A phenylalanine stands out from a loop at this site, with lysine and threonine residues nearby and the rest of the surface built mostly from helices. The target is a cytosolic protein from the Bacillaceae, or possibly one domain of it, and the binder is a nanobody of 120 residues. All structures and outcomes here are computed judgments of the interface, and none was measured at the bench.

Target sequence: MVQSAADFVAHWVPERFVSLTSSFYSESKTIQELWKVVRQCNKTTNFSTGDKAFTKDQELTIGLKAIKEFVMKIKSGATMNKGKFAYFNGIVNNLMDKFYFDSEFMGA

Starting nanobody: QVQLQESGGGLVQAGGSLRLSCAASGSVSIFVDSGWYRQAPGKQRELLASISSGGRTNYADSVKDRFTISRDNAKNTVYLQINSLKPEDTAVYYCNSWLFSSGSPLREYWGQGTQVTVSS

A model of the two together, with the target as the first chain:
């Protein structure tokens, strides 16, 4: 095996996300694209300050949960008619919608 | 090749309304994030509204009770309904989308802009 995909992933992808995702994907570009989906789904909610719906730690937690769910769906034979990134995008959005209104997750 | 094109701008009296459209041409697989921005002469571009692929919307405080963002996925078109317009809303309005097209990585696209002019 080439040095792990983690060795070629850009530094802006969190190490824990790379570590988990590289167990399932060998291409650094794929790992980077998956993280870009997580980042783009984390919407700015305060346009004056630029603050996003989720902190960096919350964003990472959701990203890790999304990858686990994504792999589970693949192993269960889910059909990905629009491709894997579109499917992953759906998982991330569903989790973010769920957790945005979860006061325990948001640190109440 | 994906292109975004805004339409629906124009001259309107204060208190009036416009519906802006942003149509994506080409093979769009999925919209991840879309937004509307505006830029008045001599000002920085400001984000007004955004919509996720799941339909979750966010608004700048200055416009949240007057502007509504929506999307029609069947038409690959994002809309901005702008009501109760004021002269200070005069600007070029831009749409922006992060999307996947067939065979391409996630990329950011911008429209060319549509002018909105609000007369007093």
């Amino acid at each position: 095996m080439v040095q792990s995909a983690a060795d070629f992933v850009a530094h802006w992808v969190p190490e824990r996300f790379v570590s988990l995702t590289s167990s399932f994907y060998s291409e650094s570009k794929t790992i980077q694209e998956l993280w870009k989906v997580v980042r783009q789904c984390n919407k700015t909610t305060n346009f004056s300050t630029g603050d996003k719906a989720f902190t960096k730690d919350q964003e990472l937690t959701i990203g890790l949960k999304a990858i686990k769910e994504f792999v589970m769906k693949i192993k269960s034979g889910a059909t990905m008619n629009k491709g894997k990134f579109a499917y992953f995008n759906g998982i991330v959005n569903n989790l973010m919608d769920k957790f945005y209104f979860d006061s325990e997750f948001m640190g109440a | 090749q994906v292109q975004l094109q805004e339409s629906g701008g124009g001259l309107v009296q204060a208190g009036g309304s416009l519906r802006l459209s942003c149509a994506a041409s080409g093979s769009v697989s999925i919209f991840v994030d879309s937004g509307w921005y505006r830029q008045a002469p001599g000002k920085q571009r400001e984000l007004l509204a955004s919509i996720s692929s799941g339909g979750r919307t966010n608004y700048a405080d200055s416009v949240k009770d007057r502007f509504t963002i929506s999307r029609d996925n069947a038409k690959n078109t994002v809309y901005l309904q702008i009501n109760s317009l004021k002269p200070e809303d005069t600007a070029v309005y831009y749409c922006n989308s992060w999307l996947f097209s067939s065979g391409s990585p996630l990329r950011e696209y911008w429209g060319q802009g549509t002018q909105v002019t609000v007369s007093s």

Numbering runs sequentially along each chain, without an antibody scheme. Substitutions are always in the nanobody, and each design is compared with the parent, the best design up to that point.

At the start, the loop phenylalanine, target F47, lies against nanobody L47, N58 and A60. CDR1 reaches target Q40, K43, K82, A86 and N89, while CDR2 meets K43, T45, N89, N93 and D97. CDR3 covers the target helix bearing E33, K36, V37 and Q40, along with F85.

S29G/D33S is predicted to be severely damaging. In the parent, S29 hydrogen-bonds to the backbone of target K82, and D33 forms a salt bridge with target K43. The substitutions remove both the hydroxyl and the charge, and the design has no reliable pose. Either loss could be responsible.

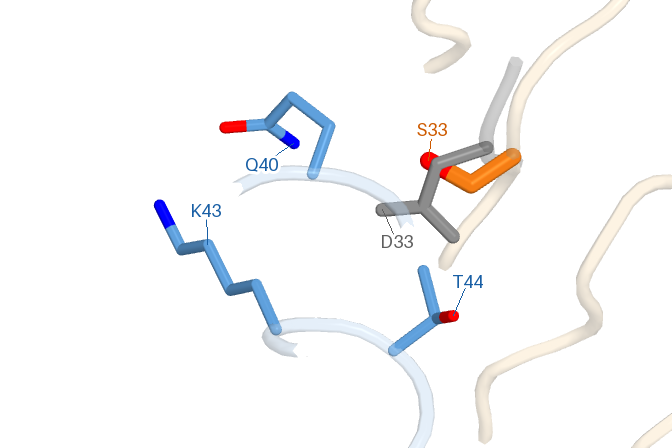
D33S near target Q40, K43 and T44; in all close-ups the old side chain is gray, the new one orange and the target's residues blue. Only one of the repeated predictions is pictured each time, with dashes for its possible hydrogen bonds; a bond that most other predictions lack is treated as absent in the text.

R56T/N58F is far inferior by the score. Threonine cannot reproduce the salt bridge from R56 to target D97, and phenylalanine brings a large ring to the place where N58 rests on target T45 and F47. No convincing complex emerges, and the two effects cannot be separated.

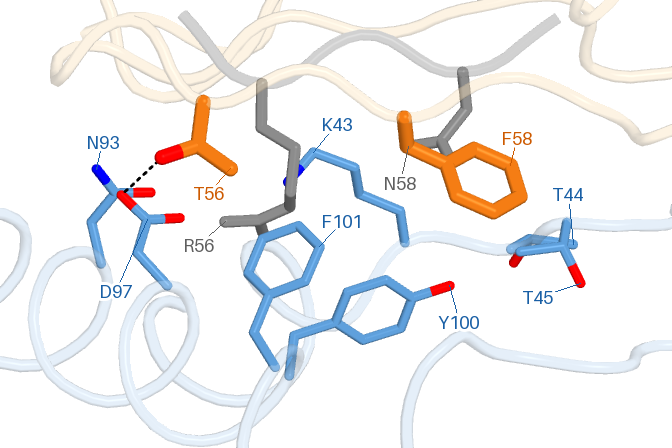
R56T and N58F with target K43, T45, D97 and neighbouring residues.

W98Y/L106H also falls far below the parent, and its placement is uncertain. W98 ordinarily lies on target Q40, while L106 leans on target K36 and V37 and hydrogen-bonds through its own backbone to E33 and K36. A smaller ring and a polar imidazole may together cover this helix less well.

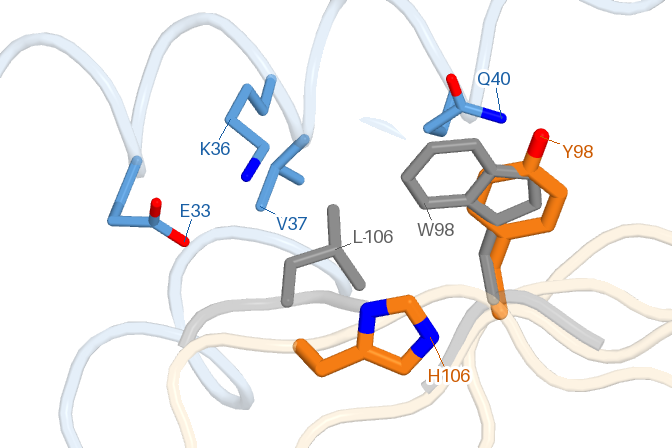
W98Y and L106H laid onto the earlier pose, beside target E33, K36, V37 and Q40.

S29N/Y59F is predicted to be advantageous and becomes the parent. N29 keeps the hydrogen bond to the backbone of target K82, and F59, like the tyrosine before it, only grazes target F47. A backbone hydrogen bond from nanobody I51 to target K43 disappears. These contacts do not explain the gain, and neither substitution can claim it alone.

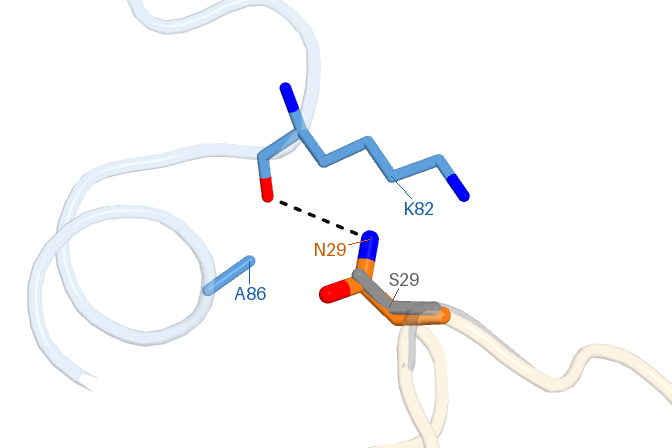
S29N beside target K82 and A86.

L106H by itself is predicted to be highly damaging. The parent's leucine rests against target K36, with its backbone bonded to E33 and K36, whereas the histidine design finds no dependable pose. Histidine could in principle make the same backbone bonds, so the side chain is the likely cause: leucine probably suits the hydrocarbon stem of the lysine better.

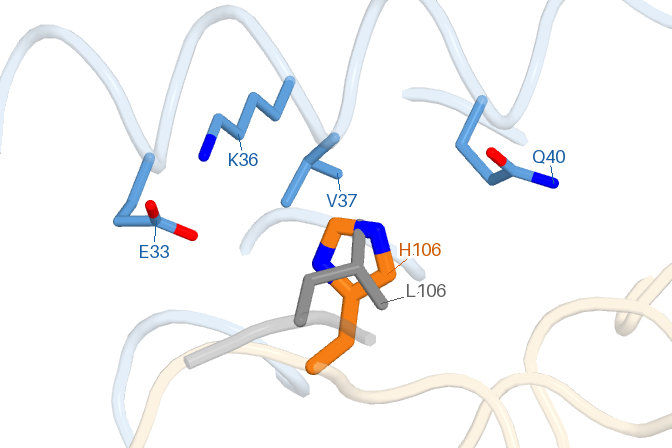
L106H with target E33, K36, V37 and Q40.

With D33N/R56S, the design is much inferior by the score and has no well-defined complex. In this parent D33 hydrogen-bonds to target Q40, and R56 pairs with target D97. Asparagine might preserve the hydrogen bond, but serine has neither the reach nor the charge for the salt bridge.

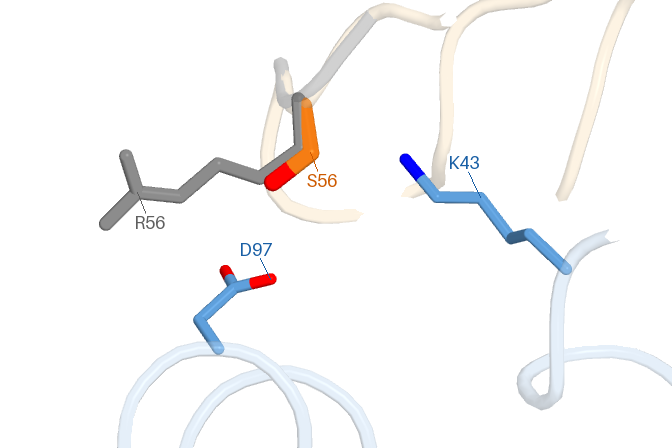
R56S laid onto the earlier pose, with target K43 and D97.

The prediction for S53R/F59Y is strongly damaging, with the binder's position unresolved. F59Y restores the starting residue at a marginal contact with target F47. S53R replaces a small hydroxyl bonded to target N89 and N93 with a long, charged side chain. Crowding against that helix is plausible, although S53R is not tested alone.

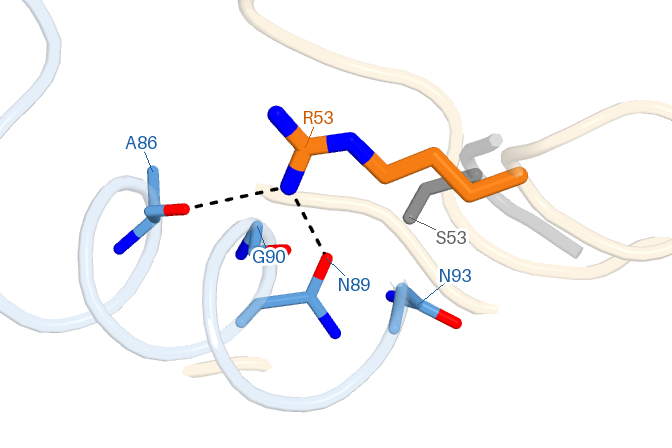
S53R facing target A86, N89, G90 and N93.

G54Y is inferior by the score, though less drastically. The glycine only brushes target N93, while tyrosine lies on both G90 and N93 of the target. Meanwhile nanobody V32 loses its contact with target N89, suggesting that the added ring disturbs the neighbouring fit.

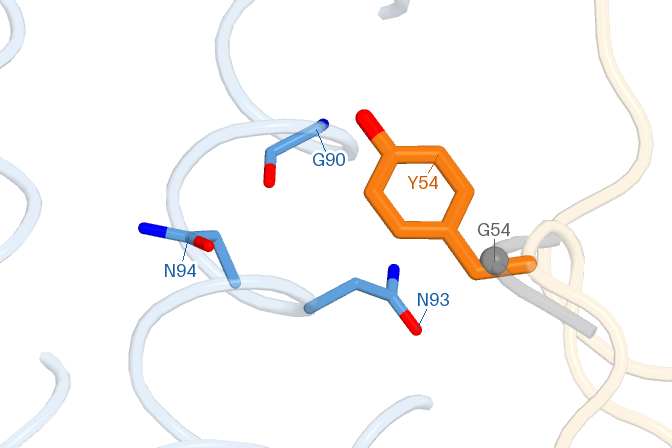
G54Y with target G90, N93 and N94.

R56N is predicted to be severely damaging. This design isolates the arginine that pairs with target D97, and without it no credible pose remains. Threonine, serine and asparagine at this position are all short and neutral, so their shared outcome points to a need for positive charge with a long reach.

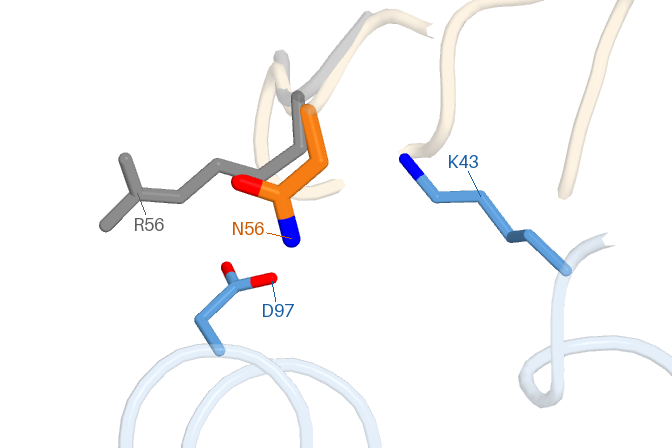
R56N laid onto the earlier pose, near target K43 and D97.

S50R/N58Y is far inferior to the parent by the score and cannot be placed reliably. S50 lies at the fringe of target K43 and F47, and N58 sits against target T45 and F47. Both replacements add bulk beside this loop, and the arginine may also repel K43. Both aromatics tried at position 58 fare badly, but each comes with a second substitution.

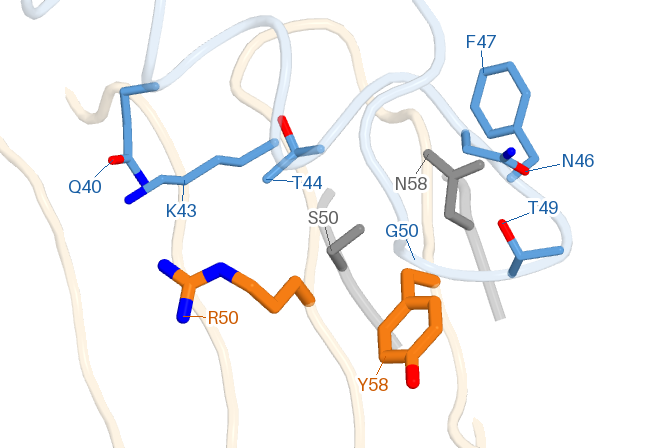
S50R and N58Y near target Q40, K43, T44 and F47.

For F100N, the predicted damage is large. The parent's ring lies against target V37 and F85, a hydrophobic patch shared between two helical segments. A small polar amide is probably a poor cover for that patch, and the design has no settled pose.

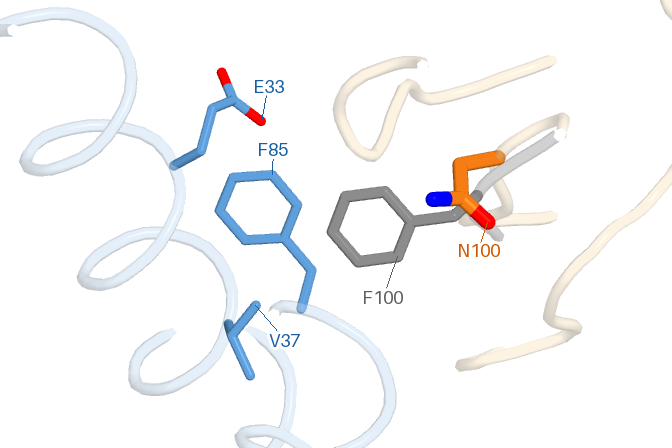
F100N with target E33, V37 and F85.

F59N is also much inferior by the score. Both side chains make only glancing contact with target F47, so the interface offers no explanation. Since tyrosine and phenylalanine both serve here, an aromatic ring may support the nanobody's own structure.

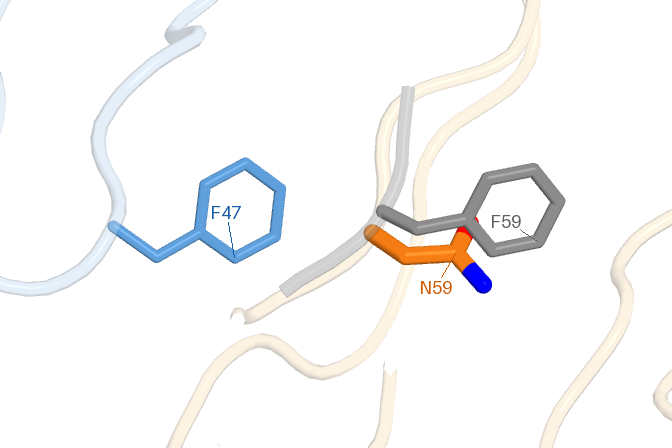
F59N beside target F47.

P105E is superior by the score and is carried forward. Proline scarcely reaches target E33, whereas glutamate lies along target K29 and forms a salt bridge with it. Nanobody S104 gains contact with target F85, while V32 loses contact with target N89. The new charge pair appears to outweigh the closeness of the glutamate to the like-charged E33.

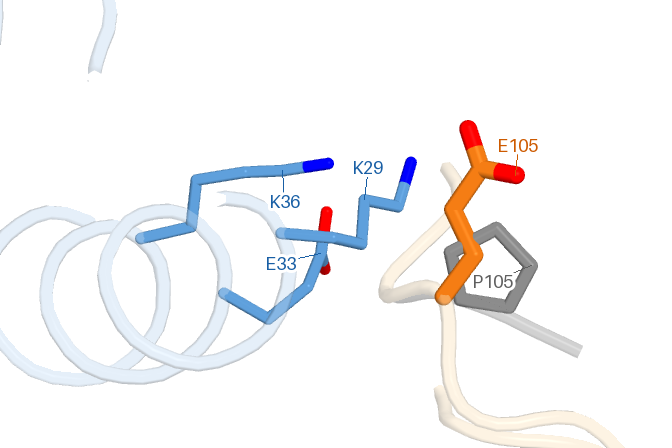
P105E with target K29, E33 and K36.

S50Q/L106D is predicted to be very damaging, leaving no trustworthy pose. Glutamine enlarges a residue at the edge of target K43 and F47. Aspartate replaces a leucine that here contacts target K36, V37 and Q40, and it brings negative charge near target E33. The result agrees with a nonpolar preference at position 106, though S50Q may contribute.

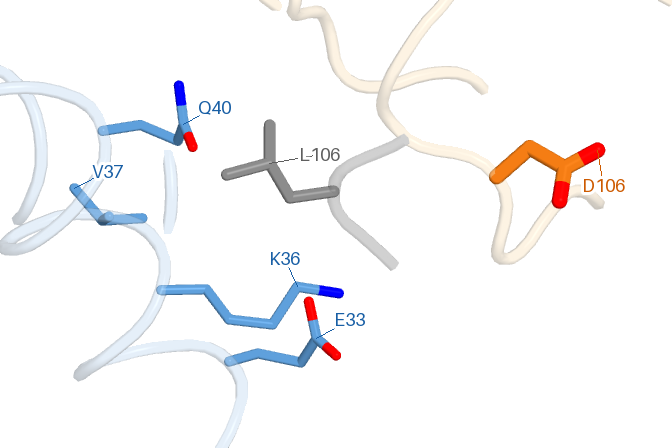
L106D laid onto the earlier pose, beside target E33, K36, V37 and Q40.

V32I/G103D is predicted to be advantageous and supplies the next parent. Isoleucine settles against target Q40 and N89, which the valine in the parent only skims. G103 has no steady contact, but D103 rests on target G83 and K84, hydrogen-bonds to the backbone of K84 and F85, and forms a salt bridge with K84. A carboxylate suits this helix start, where backbone NH groups are typically free. Nanobody D33 gains a hydrogen bond to target Q40, while S52 and S104 lose their contacts with target K43 and F85, respectively. The credit belongs to the pair.

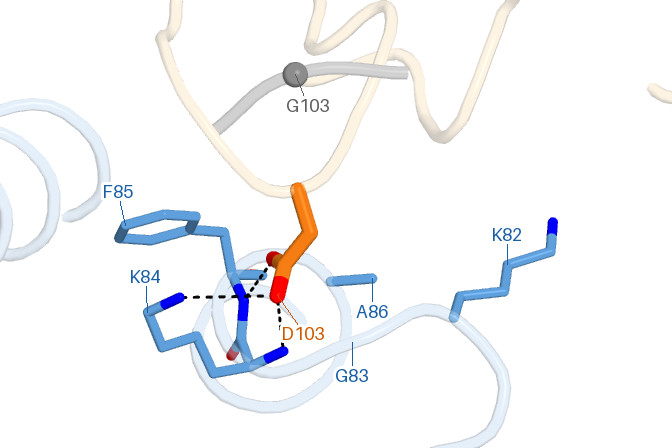
G103D with target K82 through A86, the old binder laid onto the new pose.

D33N/D103G is far inferior by the score. N33 still hydrogen-bonds to target Q40 and adds a bond to its backbone, but the salt bridge with target K43 is gone. G103 gives up all the aspartate's contacts, the pose shifts, and nanobody E105 moves away from target E33. Losing two charge pairs probably explains the decline, in unknown shares.

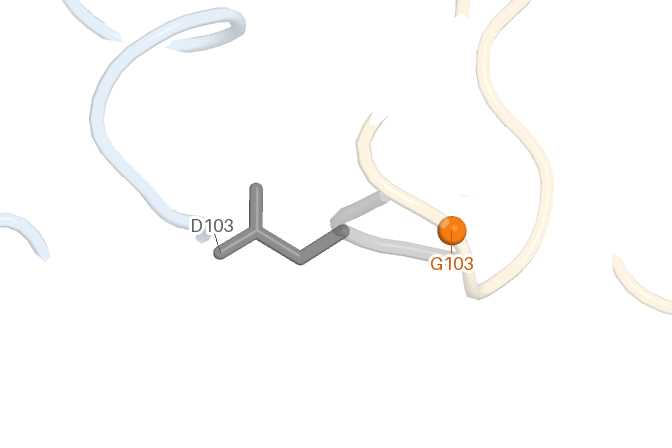
D103G, with the old binder laid onto the new pose and no target residue near enough to draw.

N29D is predicted to be damaging, by a plain margin. N29 makes hydrogen bonds with target K82 involving both chains' backbones, whereas D29 merely rests against it. Nanobody D103 also loses its packing on target K84. Serine and asparagine side chains can donate a hydrogen bond and aspartate cannot, which may matter more here than an opposite charge beside a lysine.

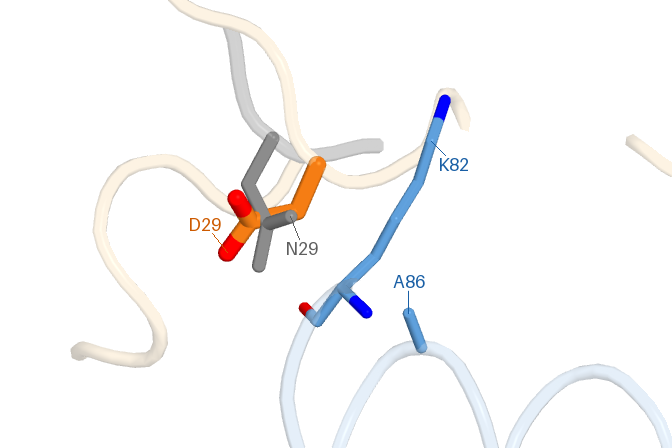
N29D beside target K82 and A86.

The best design overall carries S29N/V32I/Y59F/G103D/P105E. It is far superior to the start by the score, and its interface is predicted with confidence.

Final nanobody: QVQLQESGGGLVQAGGSLRLSCAASGSVNIFIDSGWYRQAPGKQRELLASISSGGRTNFADSVKDRFTISRDNAKNTVYLQINSLKPEDTAVYYCNSWLFSSDSELREYWGQGTQVTVSS

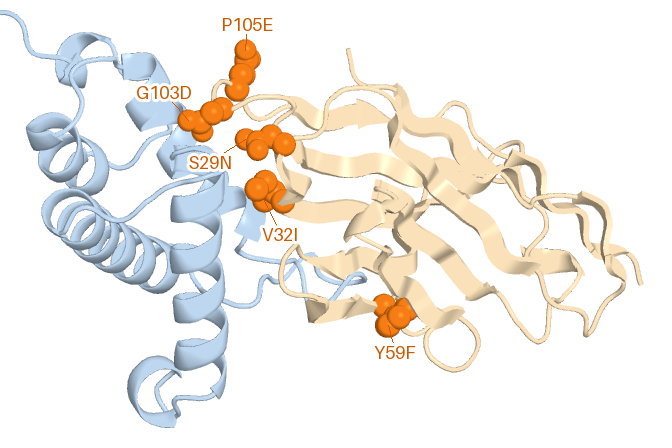
The final complex, with the target pale blue, the binder pale orange and the side chains that differ from the start as orange spheres.

The predictions favor a binder that combines hydrophobic cover with well-placed charges. Single substitutions make the clearest case for nanobody F100 on target V37 and F85, L106 against target K36, R56 opposite target D97, and an acid at 105 reaching target K29. They also favor an aromatic at 59 and a neutral hydrogen-bond donor at 29, beside target K82. Paired substitutions support, less directly, aspartates at 33 and 103 for target K43 and K84, I32 and W98 on target Q40, and a small hydroxyl at 53 for target N89 and N93.

The changes to avoid, by these predictions, are polar replacements at nanobody positions 59, 100 and 106, short neutral residues at 56, aspartate at 29 and tyrosine at 54. Added bulk at 50, 53 and 58 is also suspect, although it is tested only in combination.